Engineer: The target is nucleoside 2-deoxyribosyltransferase from Variovorax, and the binder is a nanobody. Both chains are numbered straight through from their first residue.
Target sequence: MPTRPRVYLAGPDVFRPDAAEHFALMAAVCERLGLEALSPFDASINAGTSPHTIYAKNMELLRSAQGVVANLAPFRGAEPDSGTVFEVGVASALGLPVVGYGAKGVGVILVSAATLAPTAEDALQVMAGRLKS
Starting nanobody, the first reference: EVQLVESGGGLVQPGGSLRLSCAASGGTTDYGIWGWFRQAPGKEREFVAAIIQDSGRTAYADSVKGRFTISADNSKNTAYLQMNSLKPEDTAVYYCAKDTDSGGLDWGQGTLVTVSS

Computed backbone of the complex, before any changes:
């Protein structure tokens, strides 16, 4: 059976009230582009789920991915979400392609670890081009 | 802070058709992903259809494939949802959404579609 390239969707979007809709939209676009979305959002995760369990699950998803698309928009201040930046670092160390979007004034290390695109749709299209070549 | 206004909802018999519109104003409207979602009473809001503004590529939930068509007129900053072969289970408030930047969605206020015999 053909396997679609799997793309981990990193970002603080999991913290928004519309997270489920956001990841559903992203997953639908990934499918149209011939990609499988790996979302950190999981409806089984709730207030009782430990941060360690969430971290372990997200690392498992990340290790199984062929690329990462990351929301690098400022979060809780001028910097992108620290958890997202950590995941970009892990992906870079694993040799995975990373495309970030929404970044504003990010540091030299982050722009070296990721290709930057202005929007999520641009990032997904860039990733699709890289993984299907 | 794109403002989205849906229109075109109403009461229709099973097998009928409706066309929903979503007009965008204010903010950045030159790029993004249009989405339609729906929420039936007592249920979570679910994905219906999406269109990528730049490429025109579309995606659909399995429950609506072949019956619903999303389109956009970029010159009018408007998205459409053509709904054919409507069924009672399509009864819901339909919301349009747009994803432009920063990873968040902008939402309309919704338009009610009732499919009843």
């Amino acid at each position: 059976m053909p396997t679609r390239p799997r793309v981990y969707l990193a970002g603080p979007d999991v913290f928004r009230p519309d997270a489920a809709e956001h990841f559903a939209l992203m997953a639908a676009v990934c499918e149209r582009l011939g990609l499988e979305a790996l979302s950190p959002f999981d409806a089984s995760i709730n207030a009782g789920t430990s941060p360690h369990t969430i971290y372990a699950k997200n690392m498992e998803l990340l290790r199984s991915a062929q690329g990462v698309v990351a929301n690098l928009a400022p979060f809780r201040g001028a910097e992108p979400d620290s958890g997202t930046v950590f995941e970009v670092g892990v992906a870079s160390a694993l040799g995975l392609p990373v495309v970030g979007y929404g970044a504003k004034g990010v540091g030299v290390i982050l722009v070296s670890a990721a290709t930057l695109a202005p929007t999520a749709e641009d990032a997904l299209q860039v990733m699709a081009g890289r993984l299907k070549s | 802070e794109v403002q989205l206004v849906e229109s075109g909802g109403g009461l229709v018999q099973p097998g009928g058709s409706l066309r929903l519109s979503c007009a965008a104003s204010g903010g950045t409207t030159d790029y993004g992903i249009w989405g339609w979602f729906r929420q039936a009473p007592g249920k979570e809001r679910e994905f219906v259809a999406a269109i990528i503004q730049d490429s025109g590529r579309t995606a659909y939930a399995d429950s609506v494939k072949g019956r619903f068509t999303i389109s956009a007129d970029n010159s009018k900053n408007t998205a459409y949802l053509q709904m054919n072969s409507l069924k009672p289970e399509d009864t819901a408030v339909y919301y349009c959404a747009k994803d432009t930047d920063s990873g968040g969605l902008d939402w309309g206020q919704g338009t009610l579609v009732t499919v009843s015999s």
Every structure here is modelled, and every verdict on binding comes from a computed score of the interface, not from a measurement.

Engineer: The first candidate carries two mutations, T to V at position 29 in CDR1 and T to G at position 100 in CDR3. How does it compare with the reference?

Analyst: It ranks higher, so both mutations are carried forward. The contacts don't really explain why: neither T29 nor T100 has a steady contact with the target, and neither do V29 and G100. The changes appear elsewhere in the binder. The backbone of D54 now hydrogen-bonds to the target's E121, D54 also packs against that residue, and D99 reaches the target's M26. Which mutation matters more can't be told.

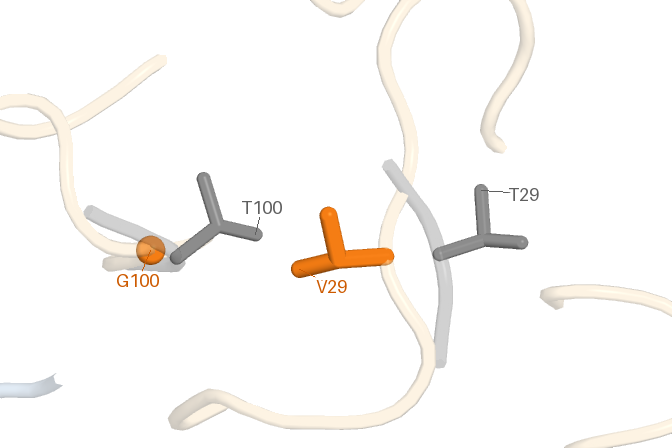
T to V at position 29 and T to G at position 100, with the old side chains in gray and the new ones in orange; no target residue, which would be blue, is close enough to be drawn. Throughout, dashed lines are the polar contacts of just the one model drawn; the description keeps to bonds found in a majority of the models.

Engineer: Next come G to W at position 100 and G to Y at position 104, both in CDR3. What do two large aromatics do there?

Analyst: This candidate ranks far lower, and the reference stands. Before the change, G100 touches nothing steadily and G104 only grazes the target's D13 and R16. Afterwards the model can't settle on a way for the two proteins to dock, so there are no new contacts to trust. One possible reason is size: two bulky rings may not fit where glycines sit close to the target.

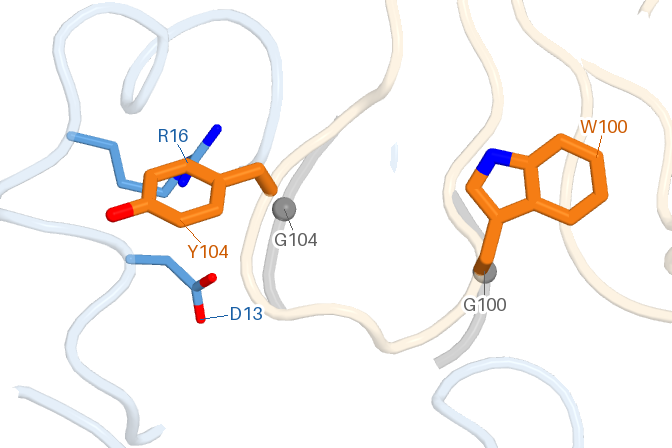
G to Y at position 104 and G to W at position 100, laid onto the earlier design's pose, with the target's D13 and R16.

Engineer: Now I to F at position 33 in CDR1, together with G to E at position 103 in CDR3. Does the interface accept them?

Analyst: It's a far poorer predicted binder, and neither mutation is kept. In the reference, I33 packs against L25, V29 and E121 on the target's helices, while G103 lightly touches D13, R16 and N71. With F33 and E103, no reliable docked arrangement comes out. The larger ring of F may be too big for the space that I33 fills, but E103 arrives at the same time and could equally be at fault.

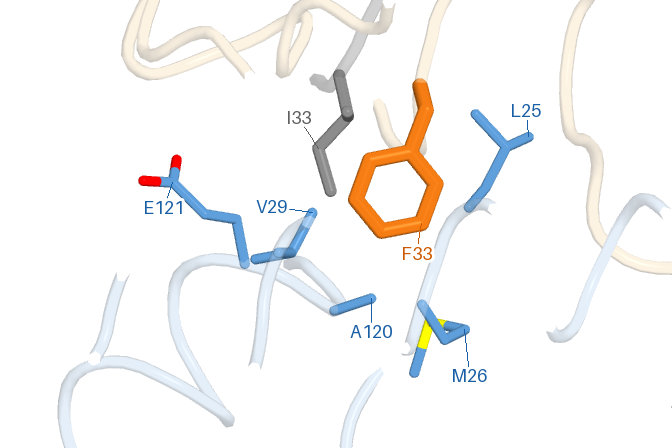
I to F at position 33, with the target's L25, M26, V29, A120 and E121.

Engineer: The next candidate pairs Y to L at position 31 in CDR1 with G to F at position 103. What happens to the contacts?

Analyst: It ranks far lower, even though one contact patch grows. F103 packs against the target's P12, D13, R16 and F75, where G103 has only slight contact. On the other side, Y31 packs against T119 in a target loop, and L31 hardly reaches it. D54 also loses its packing on E121. The added aromatic surface evidently doesn't make up for whatever is lost, and the contacts alone don't show why the drop is so large.

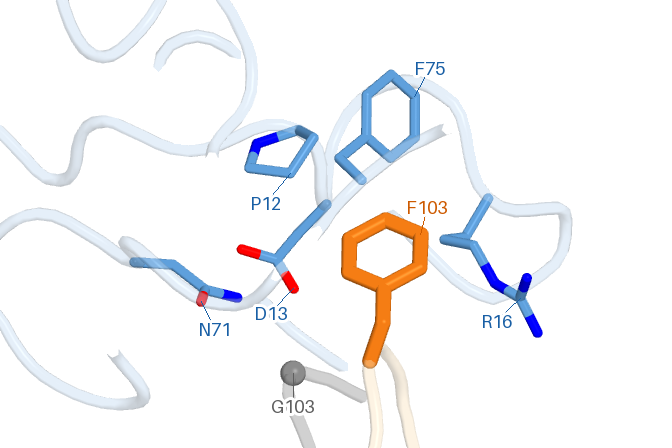
G to F at position 103, with the target's P12, D13, R16, N71 and F75.

Engineer: What about G to S at position 35 in CDR1 and L to A at position 105 in CDR3?

Analyst: A far poorer predicted binder, so the reference doesn't change. L105 packs against E21 and H22 on a target helix, and G35 just brushes L25. Once both are mutated, the predicted placement of the binder is too uncertain to read. A is much smaller than L and offers less surface to pack with, which may contribute, though S35 can't be cleared.

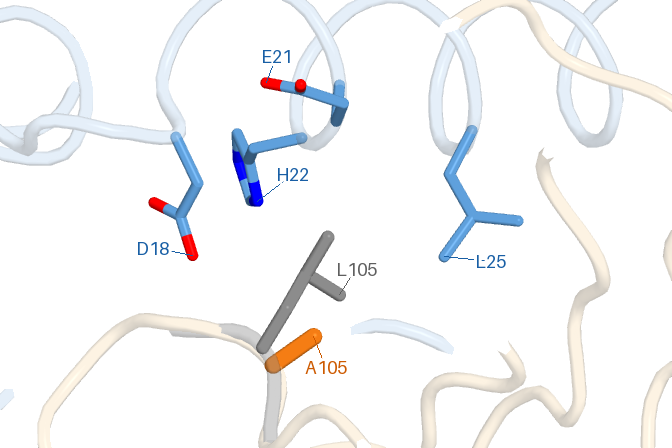
L to A at position 105, laid onto the earlier design's pose, with the target's D18, E21, H22 and L25.

Engineer: Two CDR2 mutations follow: I to R at position 52 and D to H at position 54. Position 54 faces acidic residues, doesn't it?

Analyst: It does, with the target's E121 and D122 close by, yet this candidate ranks far lower. In the reference, I52 packs against V29 and E121, and D54 bonds to E121 through its backbone. The model finds no dependable pose for the mutated pair. R52 puts a charge where a greasy side chain meets V29, and that may be the costly part. The pairing leaves H54 untested on its own.

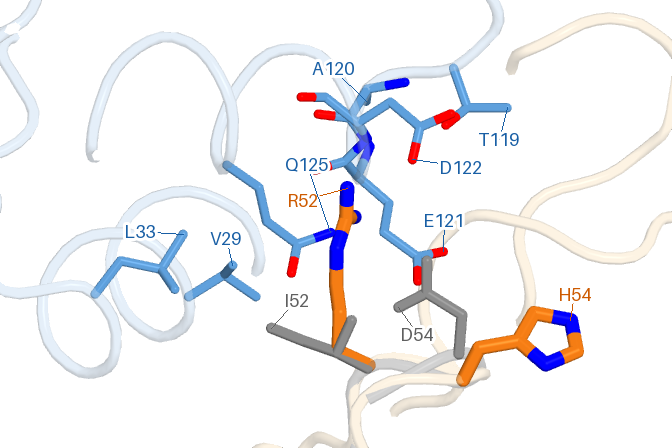
I to R at position 52 and D to H at position 54, laid onto the earlier design's pose, with the target's V29, L33, T119, A120, E121, D122 and Q125.

Engineer: Staying in CDR2, the next candidate has I to M at position 52 and T to A at position 58. How does it fare?

Analyst: It ranks higher and becomes the new reference, with M52 and A58 both carried forward. M52 still packs against V29 and E121 and now also covers R32 and L33. A58 keeps the hydrogen bond to R32, because the binder's backbone makes it, not the side chain. Q53 and S55 gain bonds to E121, while G32 loses its own. The long, flexible, nonpolar M probably suits this helix surface, although A58 shares any credit.

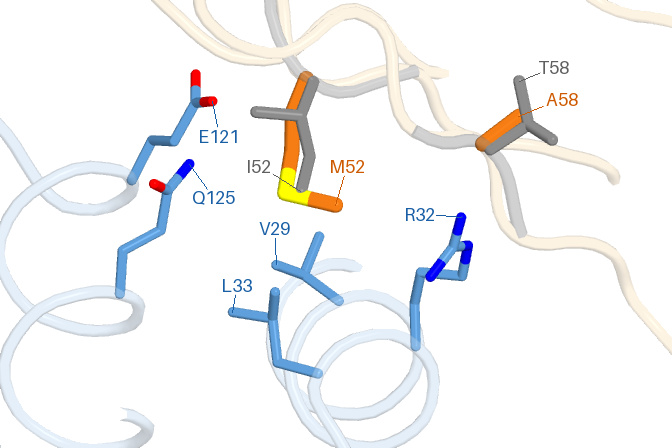
I to M at position 52 and T to A at position 58, with the target's V29, R32, L33, E121 and Q125.

Engineer: Against that reference, R to S at position 57 in CDR2 and L to V at position 105 in CDR3. Both side chains get shorter. Does that matter?

Analyst: The candidate ranks far lower. R57 packs against the target's R32 and L33 despite sitting near R32's matching positive charge, and L105 packs against E21 and H22. With S57 and V105 in place, the predicted complex loses its definition. Both replacements have less reach, which may leave the surface poorly covered, but their effects can't be separated.

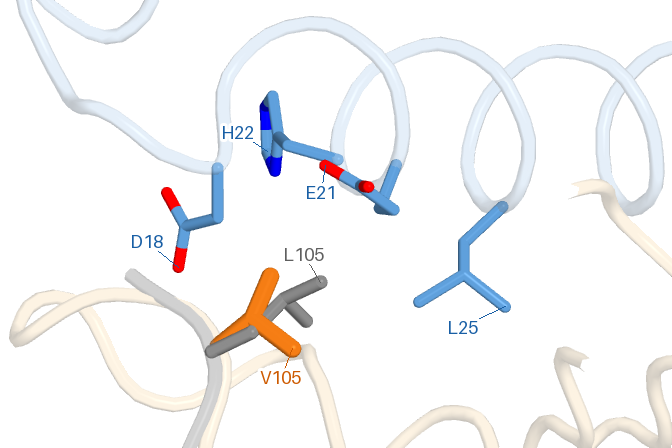
L to V at position 105, with the target's D18, E21, H22 and L25.

Engineer: Now R to H at position 57 again in CDR2, with G to P at position 104 in CDR3. Does H57 find a partner?

Analyst: It does, but this is still a far poorer predicted binder. H57 hydrogen-bonds to R32 and packs on it, while R57's contact with L33 goes. P104 only skims R16 and D18. Nearby, D99 bonds to H22 and L105 shifts onto D18, yet I33 gives up its packing on L25 and E121. That lost nonpolar contact may outweigh the new polar ones; neither mutation can be singled out.

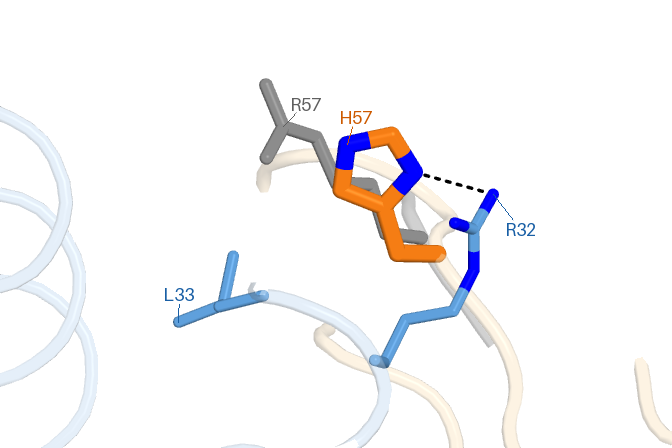
R to H at position 57, with the target's R32 and L33.

Engineer: The next pair looks mild: A to S at position 50 and D to E at position 54, both in CDR2. Is the effect mild too?

Analyst: No, it ranks far lower. S50 makes the same sort of slight contact as A50, touching L25, A28 and V29. E54 keeps the backbone bond to E121 but loses D54's packing there, and its negative charge still sits near E121 and D122. Keeping an acid beside two acids may be unhelpful, but D54 has that problem as well, so the contacts don't account for the size of the fall.

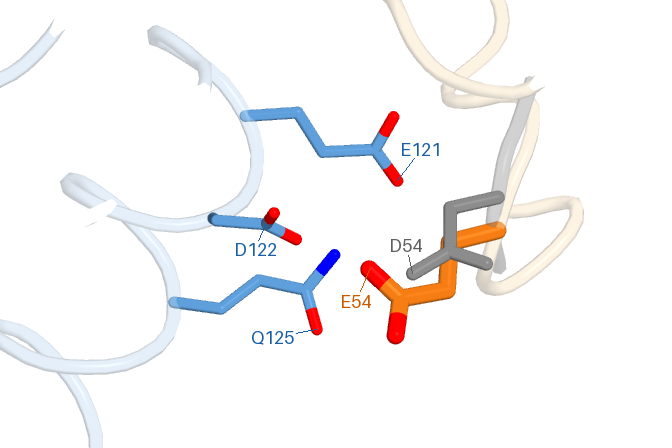
D to E at position 54, with the target's E121, D122 and Q125.

Engineer: What follows from R to L at position 57 and L to R at position 105, which moves the charge from CDR2 to CDR3?

Analyst: It ranks lower, though less drastically than many, and the reference holds. L57 keeps the packing on R32 and L33. R105 gives up L105's contacts with E21 and H22, packs on L25 instead and comes close to R16, another positive charge. That repulsion is a plausible cost. M52 also loses its contact with R32, while S55 gains a hydrogen bond to Q125.

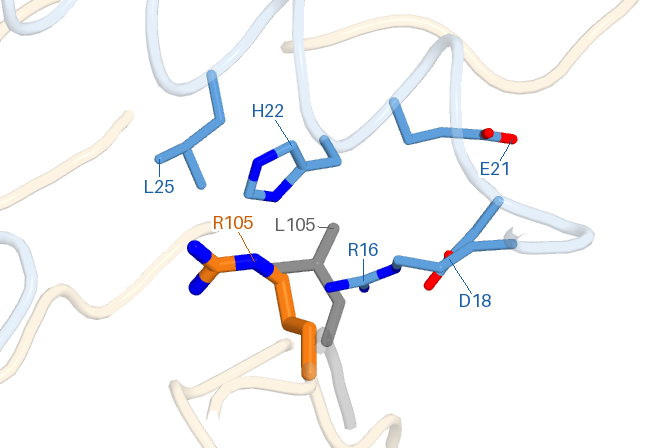
L to R at position 105, with the target's R16, D18, E21, H22 and L25.

Engineer: Two charges disappear in the next candidate: D to T at position 54 and R to Q at position 57. What does CDR2 do without them?

Analyst: It's a better predicted binder, and both mutations join the reference. T54 keeps the backbone bond to E121 without D54's negative charge beside E121 and D122. Q57 still packs on R32, no longer brings a like charge to it, and gains a hydrogen bond to Q125, though it loses L33. Relief from like charges on both sides is a sensible reading, but the two effects come as a pair.

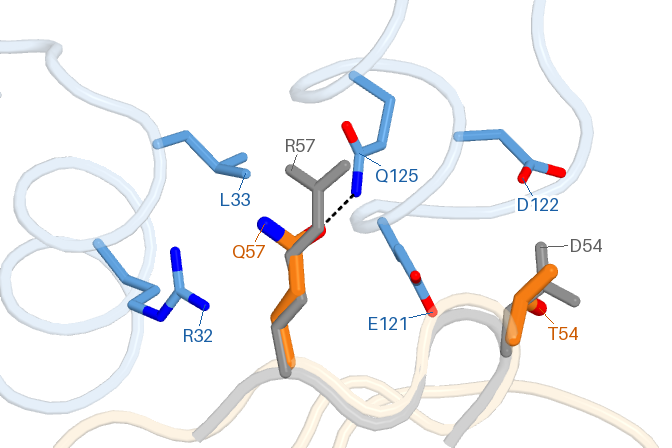
R to Q at position 57 and D to T at position 54, with the target's R32, L33, E121, D122 and Q125.

Engineer: Against this updated reference, Y to S at position 31 in CDR1 and A to K at position 50 in CDR2. Is there room for K?

Analyst: Apparently not: the candidate ranks far lower. In the reference, Y31 packs against T119 and the small A50 packs against L25. With S31 and K50, the docking is no longer predicted with any confidence. A long, charged side chain is a poor match for a tight nonpolar contact, which makes K50 a likely suspect, but S31 changes too.

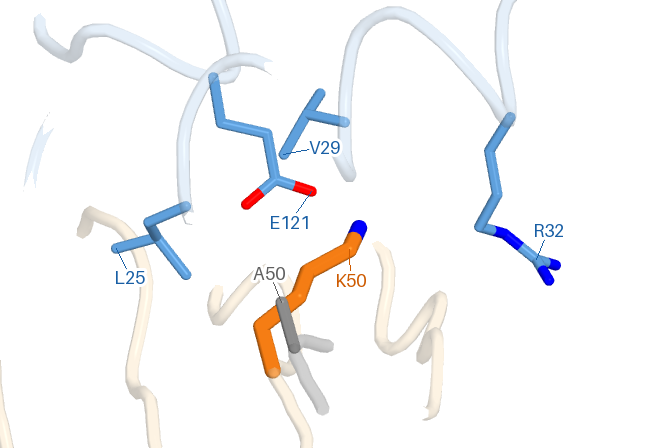
A to K at position 50, with the target's L25, V29, R32 and E121.

Engineer: Next, T to H at position 54 and L to N at position 105. How much does losing the nonpolar L105 cost here?

Analyst: Nothing visible overall: the candidate ranks level with the reference and isn't carried forward. N105 loses the packing on E21 and H22 but bonds to D18 through its backbone. H54 keeps its backbone bond to E121 and adds packing there. Meanwhile D99 forms a salt bridge with R16, bonds to H22 and packs on L25. These gains may offset the loss of L105.

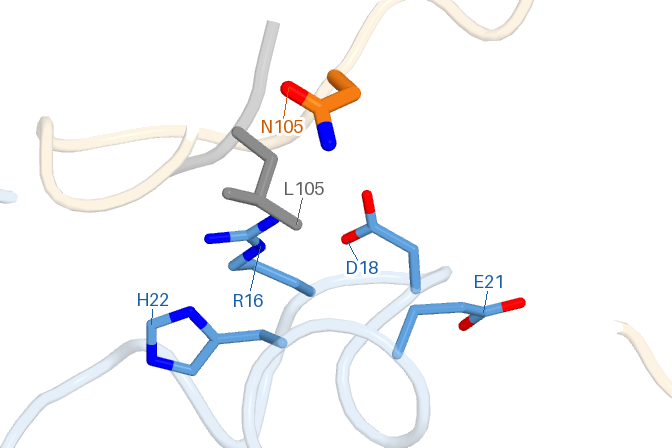
L to N at position 105, with the target's R16, D18, E21 and H22.

Engineer: Then two CDR1 mutations, Y to D at position 31 and I to L at position 33. What do they change?

Analyst: Very little; the predicted ranking is essentially unchanged, and the reference stays. L33 packs against the same L25, V29 and E121 as I33, as expected for a nonpolar side chain of equal size. D31 makes only slight contact with T119, where Y31 packs. F37 loses its touch on L25, and S55 loses a hydrogen bond to E121.

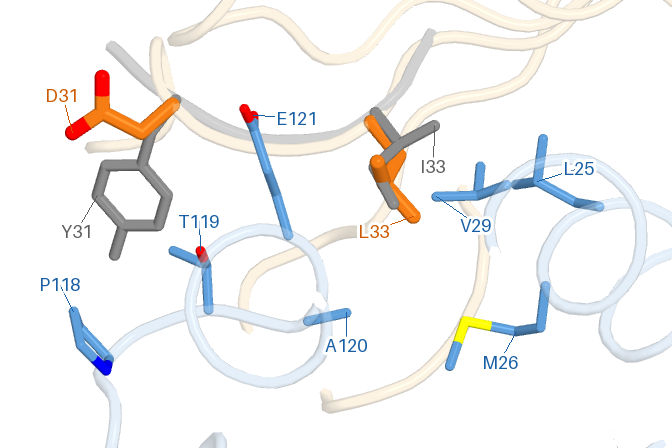
I to L at position 33 and Y to D at position 31, with the target's L25, M26, V29, P118, T119, A120 and E121.

Engineer: Next, Y to P at position 31 and T to K at position 54. Does a positive charge near those acids pay off?

Analyst: Not in the ranking, which stays about even, so the reference is retained. K54 makes a salt bridge with D122, packs on E121 and D122, and keeps the backbone bond to E121. P31 barely meets T119, and F37 loses L25. The new charge pairing may be balanced by those losses.

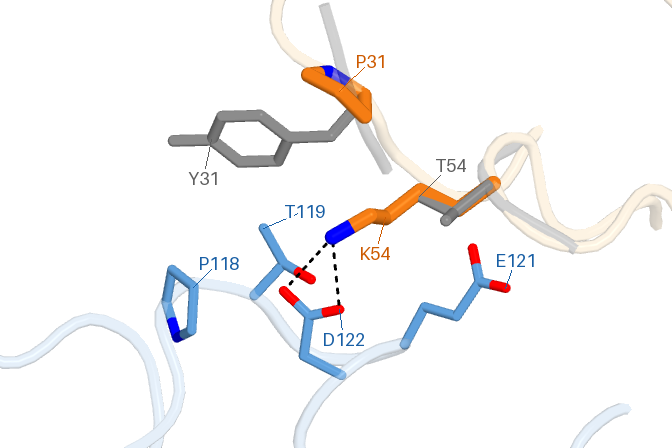
T to K at position 54 and Y to P at position 31, with the target's P118, T119, E121 and D122.

Engineer: Which design is best overall, and how far is it from the start?

Analyst: It's the reference set by the D54T and R57Q pair. It carries V29, G100, M52, A58, T54 and Q57, and it ranks far higher than the starting nanobody, with a confidently predicted interface.
Best design: EVQLVESGGGLVQPGGSLRLSCAASGGTVDYGIWGWFRQAPGKEREFVAAIMQTSGQAAYADSVKGRFTISADNSKNTAYLQMNSLKPEDTAVYYCAKDGDSGGLDWGQGTLVTVSS

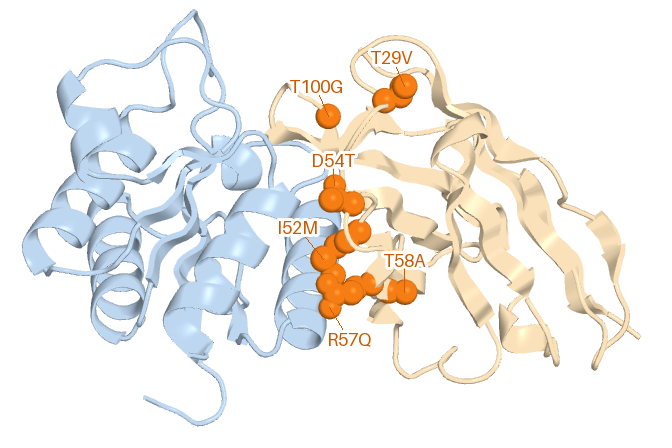
The whole final complex, target in pale blue and binder in pale orange, with the side chains that differ from the start as orange spheres.

Engineer: So what does this target want from a binder?

Analyst: The predictions favor a nonpolar core against the helix around L25, V29 and L33. Position 33 takes I or L equally well, while F fails alongside E103. Position 52 favors M over I, and R fails there in company with H54. Position 50 should probably stay a small A, since S and K both appear in much weaker candidates.

At position 54, near E121 and D122, an uncharged T works, and H or K does about as well in the final setting; another acid is best avoided. At position 57, a long polar Q that reaches R32 and Q125 looks best, with S, H and L all in lower-ranked pairs. A58 is enough because the backbone holds R32.

L105 is a sound default: A, V and R accompany losses, but N holds level when H54 comes with it. Position 31 is tolerant, since D and P cost nothing visible. Bulk at 100, 103 or 104 is a risk, though always tested in pairs. F37, R45, F47 and W107 also line the interface, with R45 bridging to E21, but they are never mutated, so their importance is only inferred.